# Tuning a minibinder against an Actinomycetes DUF3846 domain-containing protein

The target was a DUF3846 domain-containing protein from Actinomycetes.

Target sequence: MGVQAVKIDTEGVATVVDLGENTLKGFYEHIGCQWVDVVRLDPAKGFDMWIDDEGAVLAEPVLNVVATGIARQHGFDWQPYFGTVVFAASNDEGDTIDLPEEDRERLLAISKRWQEAPAR

Starting minibinder: LSIFELIDIYFEEAMRSGGVSPKRFRRIQRELLRKFLKHLGPDPEARRRLLDKWRAKRAAQRAKFDKGDPAAPRRRFPAQ

In silico complex, binder last:
Amino acid sequence: MGVQAVKIDTEGVATVVDLGENTLKGFYEHIGCQWVDVVRLDPAKGFDMWIDDEGAVLAEPVLNVVATGIARQHGFDWQPYFGTVVFAASNDEGDTIDLPEEDRERLLAISKRWQEAPAR
Amino acid sequence: LSIFELIDIYFEEAMRSGGVSPKRFRRIQRELLRKFLKHLGPDPEARRRLLDKWRAKRAAQRAKFDKGDPAAPRRRFPAQ
Repeated sequence: MGVQAVKIDTEGVATVVDLGENTLKGFYEHIGCQWVDVVRLDPAKGFDMWIDDEGAVLAEPVLNVVATGIARQHGFDWQPYFGTVVFAASNDEGDTIDLPEEDRERLLAISKRWQEAPAR
Repeated sequence: LSIFELIDIYFEEAMRSGGVSPKRFRRIQRELLRKFLKHLGPDPEARRRLLDKWRAKRAAQRAKFDKGDPAAPRRRFPAQ
């Protein structure tokens, strides 16, 4: 029913989430902030990263290392990002749509590199 | 090294190795945040100016590629 996206929290955990039919409400719910903003990481493909617009000025900001690194890989190398972020897709009309499987799989794989599984 | 150069180094390490443990990740996070805040210095107005600069730069990037995005303006959605 809703739109699939991937959130990555400040601990580097990627989770496939459902934004619901009201995707703006979904972004706020999953990011947990008073103001959201969007970073167009790849406009040609409609690959977006939604963020807490004021994450850097919180009393206790929490750096999102994984999200910052992903953004840098897309050429966004002028700022760090804070708090939980949500990656989502958009179409040419600006609607938020399902994040393609390829992008979901890539984000989950990146996240796993920050979750060592040292059985021993 | 800047925090960005360190992030690139740690990201490359995570991709090449068997990964980074949660404990090491938390130390990396704290170290990078500390360096970032030290770089900003003690002036709270400098932090606000930097936020405004980032906000403007993100808006300019959006305007360049997607003028029709209804979420382009910042939105407030208080939980009620």

All the structures and effects on binding below came from a prediction model, so they are presumably reasonable guesses, but none was measured.

## D8→Y

With D8→Y, the binder likely ranked far below its parent, the starting design. D8, in the binder's first helix, had formed a salt bridge with the target's R72. Tyrosine lay against the target's G69 and R72 but had no negative charge to offer. Nearby, the binder's I3 left the target's P80, and its A14 and V20 lost backbone hydrogen bonds to the target's R113. Trading a charge pair for a bulky ring appeared to unsettle the whole helix, and D8 stayed.

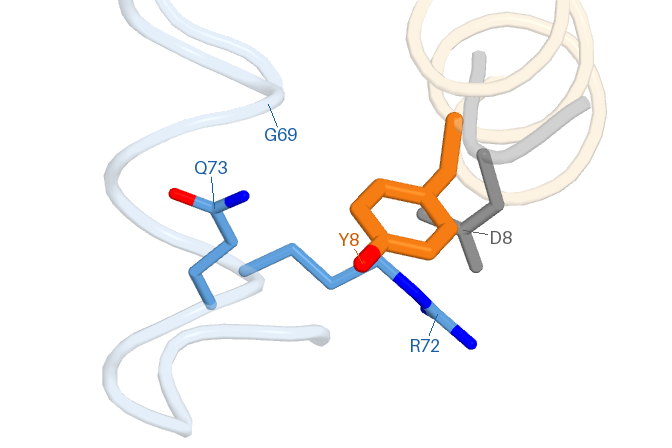
D8→Y beside the target's G69, R72 and Q73, with the old side chain in gray, the new one in orange and target residues in blue. Here and below, any dashes link polar atoms that lie close in one sampled model; the discussion ignores those that don't recur across predictions.

## F77→I

The F77→I mutant and the parent were predicted to bind about equally well. In the binder's tail, F77 had rested on the target's Y28. Isoleucine kept that contact, reached the target's L24 and made a backbone hydrogen bond to Y28. This spot seemed to accept a branched hydrophobic side chain as readily as a ring, and the change was not kept.

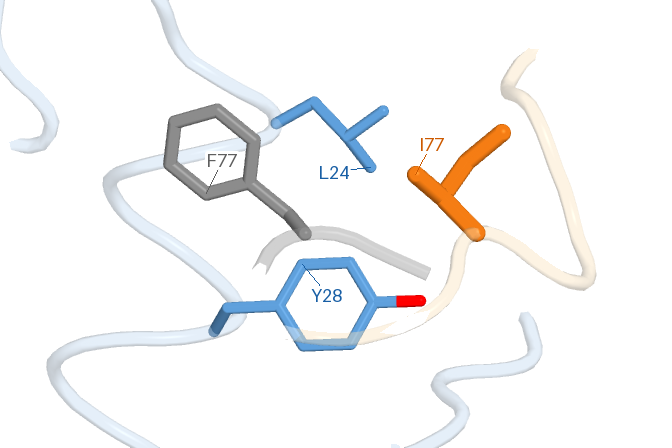
F77→I near the target's L24 and Y28, with the old binder laid onto the new pose.

## F4→M and A14→L

Under F4→M and A14→L, modelled binding was worse. Both changes sat in the first helix. F4 had nestled among the target's R72, W78, Q79 and P80, and methionine gave up W78 for D77. Leucine at 14 kept alanine's contact with the target's W114 and added V65, but lost the backbone hydrogen bond to R113. The binder's F11 also came away from the target's I110 and W114, perhaps crowded by the leucine. Either change could have been responsible, and both were dropped.

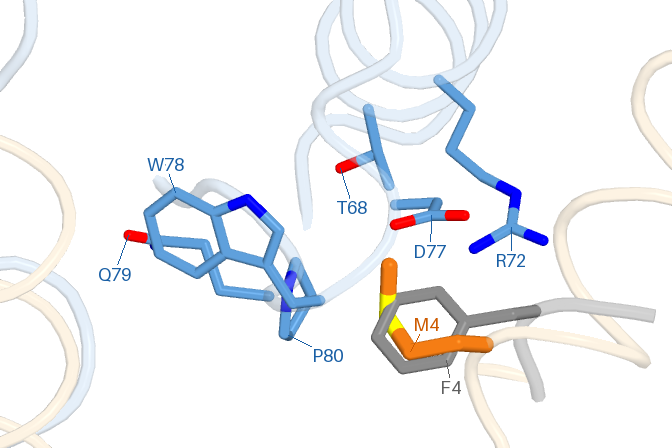
F4→M among the target's T68, R72, D77, W78, Q79 and P80.

## S21→L

S21→L was expected to weaken binding. S21, in the loop after the binder's first helix, had only grazed the target's E116. Leucine reached the target's A117, while the binder's L32 lost touch with the target's V65. Those small shifts explained little, though serine often caps the start of a helix, a job leucine cannot do. The parent kept its serine.

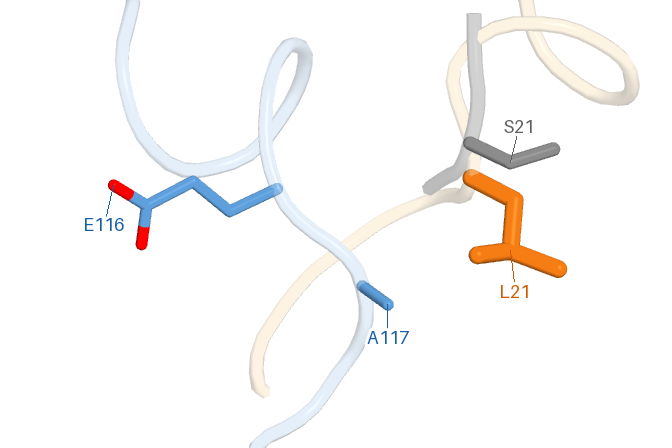
S21→L next to the target's E116 and A117.

## L51→Y

Predicted binding by the L51→Y mutant resembled that of the parent. L51, in the binder's third helix, had leaned on the target's E54 and V57. Tyrosine held both and added hydrogen bonds to the target's D53 side chain and the backbone of D53 and E54. Such bonds often only replace ones made with water, which may be why they brought no clear gain. The change was set aside.

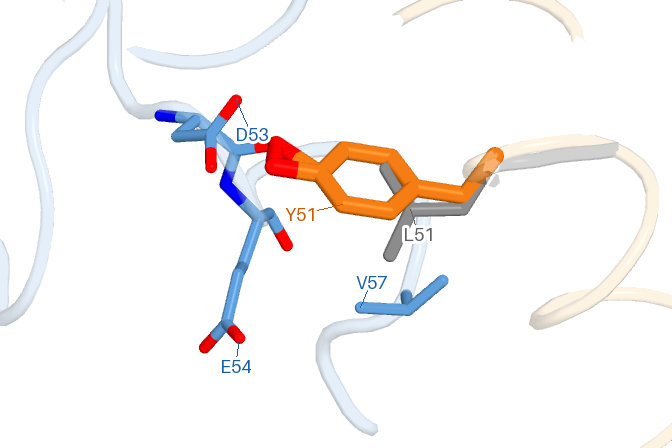
L51→Y facing the target's D53, E54 and V57.

## R62→V and A71→L

With R62→V and A71→L, the binder probably stood level with the parent. R62, in the third helix, had made a salt bridge to the target's D37 and a hydrogen bond to the backbone of V38. Valine replaced these with a contact to the target's R40, which lost its salt bridge to the binder's D66. Position 71, in the tail, had no lasting target contact either way. The lost bonds looked dispensable, possibly because the binder's R58 still paired with D37. Neither change was kept.

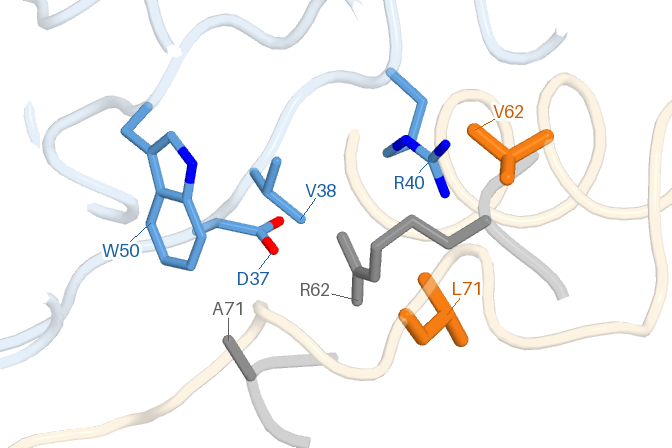
The R62→V and A71→L mutant, shown with the target's D37, V38, R40 and W50.

## F4→D and R74→L

Set against the parent, the mutant with F4→D and R74→L bound more weakly in the model. Aspartate gained a salt bridge and a backbone hydrogen bond to the target's R72, but abandoned W78, Q79 and P80. The binder's I3 lost P80 too. In the tail, R74 had just brushed the target's V36, and leucine found no regular partner. The lost hydrophobic contact at position 4 was the likelier cause, though this pair could not settle it. Both changes were discarded.

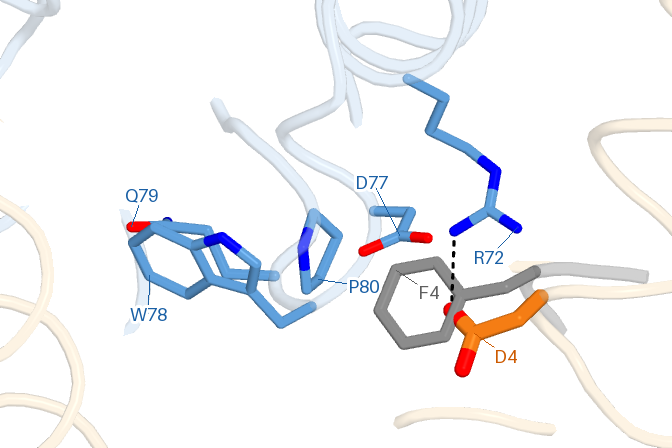
F4→D with the target's R72, D77, W78, Q79 and P80.

## D8→W and S17→F

Under D8→W and S17→F, computed binding was much worse. Tryptophan lay along the target's R72 and Q73 without aspartate's salt bridge, and the binder's F4 slipped off R72 while its I3 left the target's P80. Loop position 17 only skimmed the target's R113, as serine or phenylalanine. The result echoed D8→Y and pointed toward the ring at position 8, although S17→F may have contributed. The parent stood.

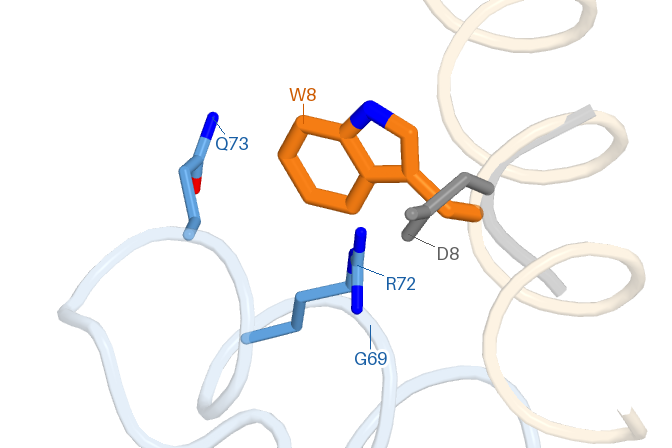
D8→W beside the target's G69, R72 and Q73.

## F4→D

On its own, F4→D was expected to weaken binding greatly. Aspartate again paired with the target's R72 and left W78, Q79 and P80, and the binder's I3 again lost P80. A new salt bridge apparently could not pay for uncovering that largely nonpolar patch. The contacts did not show why the drop had been milder alongside R74→L. F4 remained.

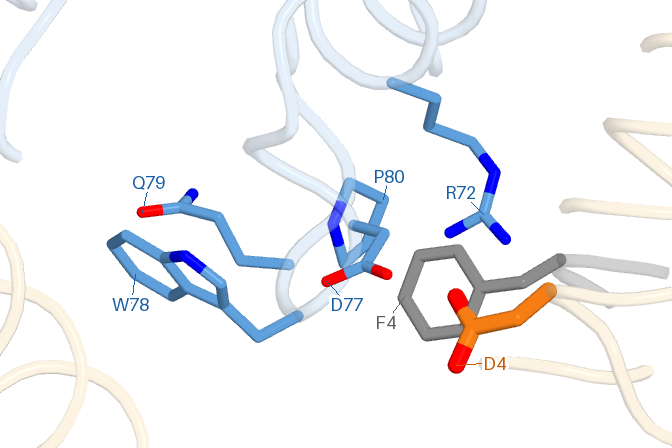
F4→D in the single mutant, with the target's R72, D77, W78, Q79 and P80.

## F4→L and R26→E

Modelled binding by the mutant with F4→L and R26→E was close to the parent's. Leucine preserved phenylalanine's contacts with the target's R72, W78, Q79 and P80, and added a backbone hydrogen bond to R72. Position 26, in the second helix, stayed clear of the target with either charge. This suggested that position 4 needed a hydrophobic group that fitted, aromatic or otherwise. The pair was not carried forward.

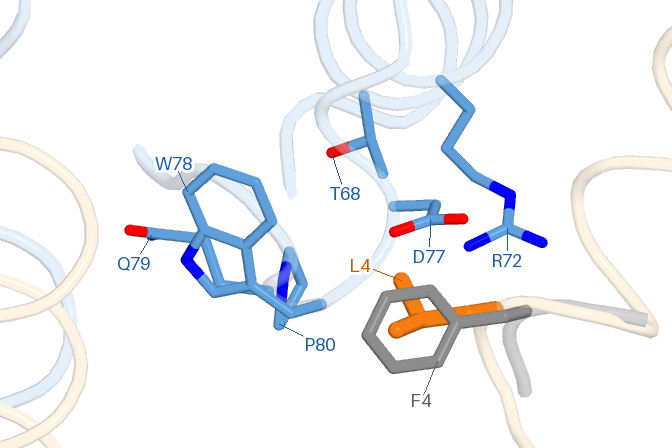
F4→L among the target's T68, R72, D77, W78, Q79 and P80.

## F25→Y and F65→Q

With F25→Y and F65→Q, the binder likely ranked above the parent. F25, in the second helix, had sat among the target's E11, G12, V65, V66 and W114. Tyrosine kept most of that seat and added hydrogen bonds to the backbone of the target's T10 and V65. In the third helix, glutamine retained F65's contact with the target's P43 and hydrogen bonded to the backbone of R40, although the binder's D66 lost its salt bridge to R40.

Each change thus supplied a polar partner for the target's backbone while preserving side-chain contact. That plausibly explained the gain, but neither was tested alone. This mutant became the new parent.

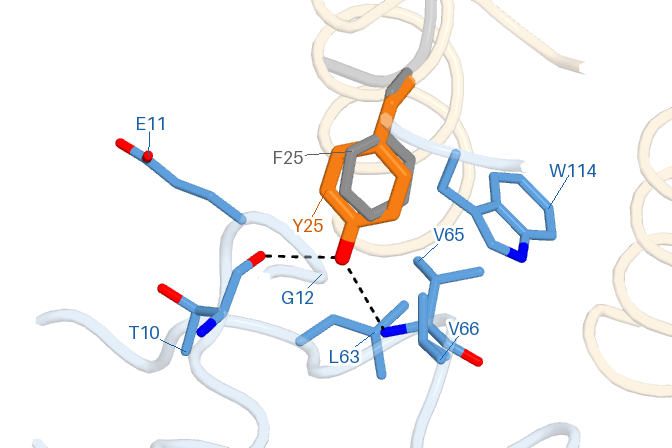
F25→Y surrounded by the target's T10, E11, G12, L63, V65, V66 and W114.

## P73→R and P78→K

The mutant with P73→R and P78→K was predicted to bind much like the new parent. Both changes were in the tail. P73 had touched the target's R40, whereas arginine made no consistent contact. P78 had hardly reached the target's Y28, and lysine settled against W35. Neither new charge found a salt bridge, and the tail seemed merely to swap one light contact for another. Both prolines stayed.

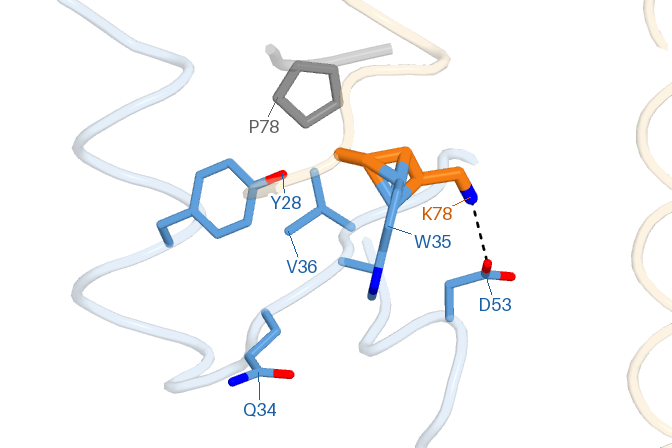
P78→K near the target's Y28, Q34, W35, V36 and D53, with the old binder laid onto the new pose.

## D8→N

Under D8→N, predicted binding was worse. Asparagine still touched the target's R72, but through a neutral hydrogen bond in place of the salt bridge. The binder's Y25 also lost contact with the target's V66. Since asparagine is almost the same size as aspartate, the charge itself appeared to matter, and bulk may have added to the larger drops with the aromatic mutants. D8 was retained.

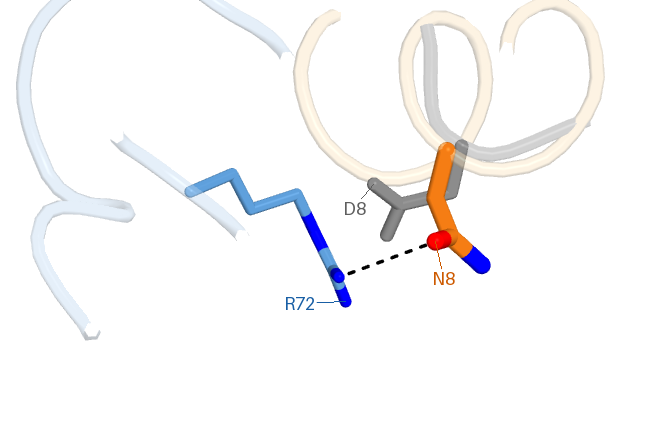
D8→N opposite the target's R72.

## A79→K

A79→K was expected to leave binding roughly as it was. Near the end of the tail, A79 had made only glancing contact with the target's Y28. Lysine rested on the target's Y28 and Q34, with a backbone-to-backbone hydrogen bond to Q34, and the binder's D66 regained its salt bridge to the target's R40. Extra contacts from a presumably flexible tail again counted for little, and the parent was unchanged.

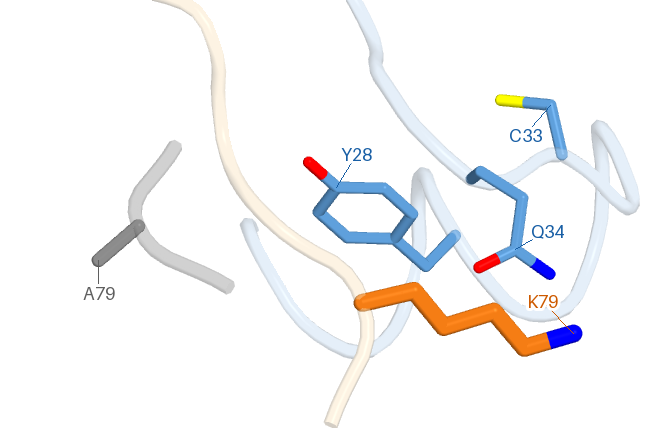
A79→K near the target's Y28, C33 and Q34, with the old binder laid onto the new pose.

## F11→L and R58→M

Computed binding by the mutant with F11→L and R58→M trailed far behind the parent's. In the first helix, F11 had spanned the target's V66, G69 and W114, and leucine traded V66 for Q73. In the third, R58 had formed salt bridges with the target's D37 and D53 and a hydrogen bond to Q79. Methionine lay against the target's V39, F76 and W78 but made none of those bonds. Removing a positive charge from between acidic residues looked costly, though the smaller side chain at 11 may have shared the blame. Both were dropped.

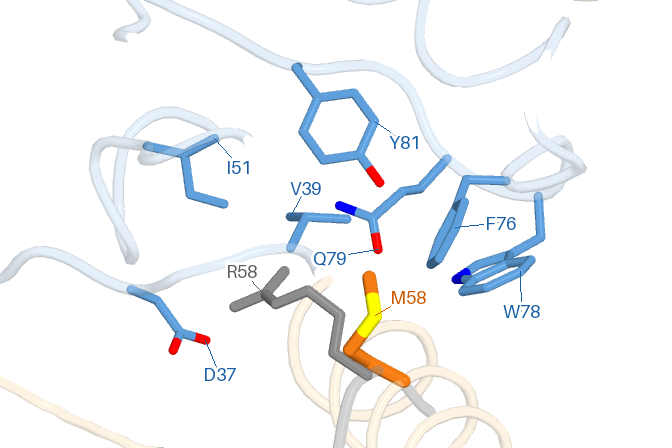
R58→M among the target's D37, V39, I51, F76, W78, Q79 and Y81.

## F4→Y and Q29→L

With F4→Y and Q29→L, the binder likely fell far below the parent. Tyrosine touched the same target residues that F4 had. Q29, in the second helix, had hydrogen bonded to the backbone of the target's T10 and L63 and rested on V65, whereas leucine only touched L63. The neighboring Y25 of the binder also lost its hydrogen bond to the target's V65 and its contact with V66. The damage seemed centered on position 29, though a cost from the hydroxyl at 4 could not be excluded. Neither change was kept.

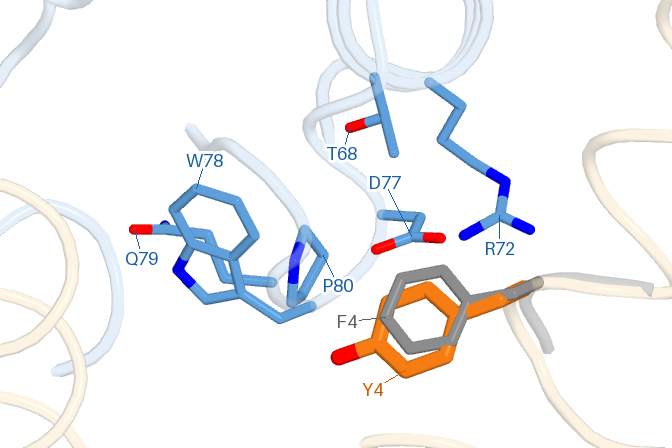
F4→Y among the target's T68, R72, D77, W78, Q79 and P80.

## L51→A

Compared with the parent, the L51→A mutant was predicted to bind more tightly. Alanine gave up leucine's contact with the target's E54 and scarcely reached V57, while the binder's R47 gained a contact with the target's P61. A short, helix-favoring residue may have let the third helix settle differently. Yet the larger tyrosine had been tolerated here in the earlier parent, so simple crowding was an incomplete explanation. This mutant became the parent.

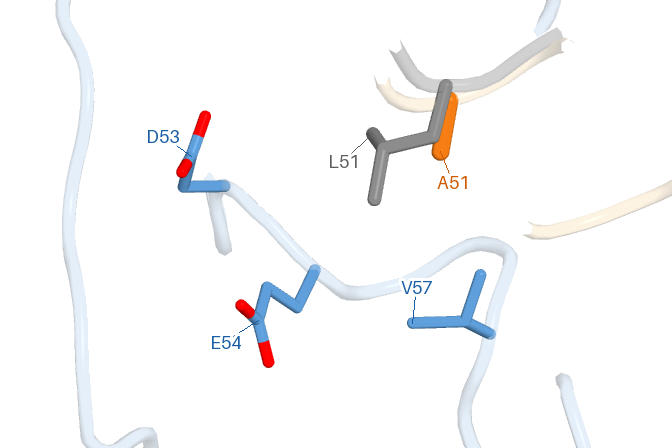
L51→A facing the target's D53, E54 and V57.

## L33→K and D69→S

Under L33→K and D69→S, modelled binding was far worse. L33, in the second helix, had covered the target's P61, while lysine only brushed P61 and L63. D69, in the tail, had been marginally in touch with the target's D92, and serine held no contact. The binder's Y25 and R47 also lost hydrogen bonds to the backbone of the target's V65 and A56, respectively. Putting a charge on a hydrophobic contact was the more probable cause, though it was not isolated. Both changes were discarded.

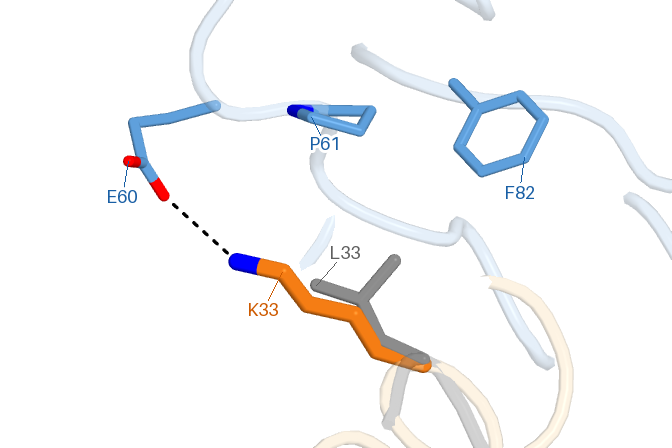
L33→K beside the target's E60, P61 and F82.

## The final design

The best design carried F25→Y, L51→A and F65→Q. It was predicted to bind far better than the starting design, with a confidently modelled interface.

Final sequence: LSIFELIDIYFEEAMRSGGVSPKRYRRIQRELLRKFLKHLGPDPEARRRLADKWRAKRAAQRAKQDKGDPAAPRRRFPAQ

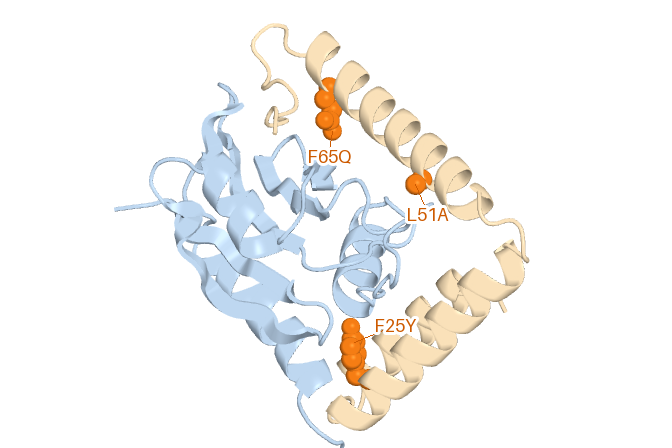
The whole final complex, with the target in pale blue, the binder in pale orange and the side chains that differ from the start as orange spheres.

## What this target wants from a binder

In the binder's first helix, the predictions favored a hydrophobic residue at 4 against the target's W78 to P80, either phenylalanine or apparently leucine, and an aspartate at 8 to pair with the target's R72. Aspartate at 4 and neutral or aromatic residues at 8 were disfavored, as was leucine at loop position 21.

Evidence for several other positions came only from paired changes. It favored keeping the binder's F11 near the target's W114, L33 on the target's P61, and R58 between the target's D37 and D53. It also favored side chains able to hydrogen bond to the target's backbone: Y25 and Q29 near the target's T10 and L63 to V65, and Q65 near the target's R40, although that last bond did not persist in the final model.

At binder position 51, alanine did best, and added contacts at position 51 or in the tail brought no predicted gain. Overall, the predictions favored preserving the hydrophobic contacts and central charge pairs, and placing polar groups where the target's backbone could meet them.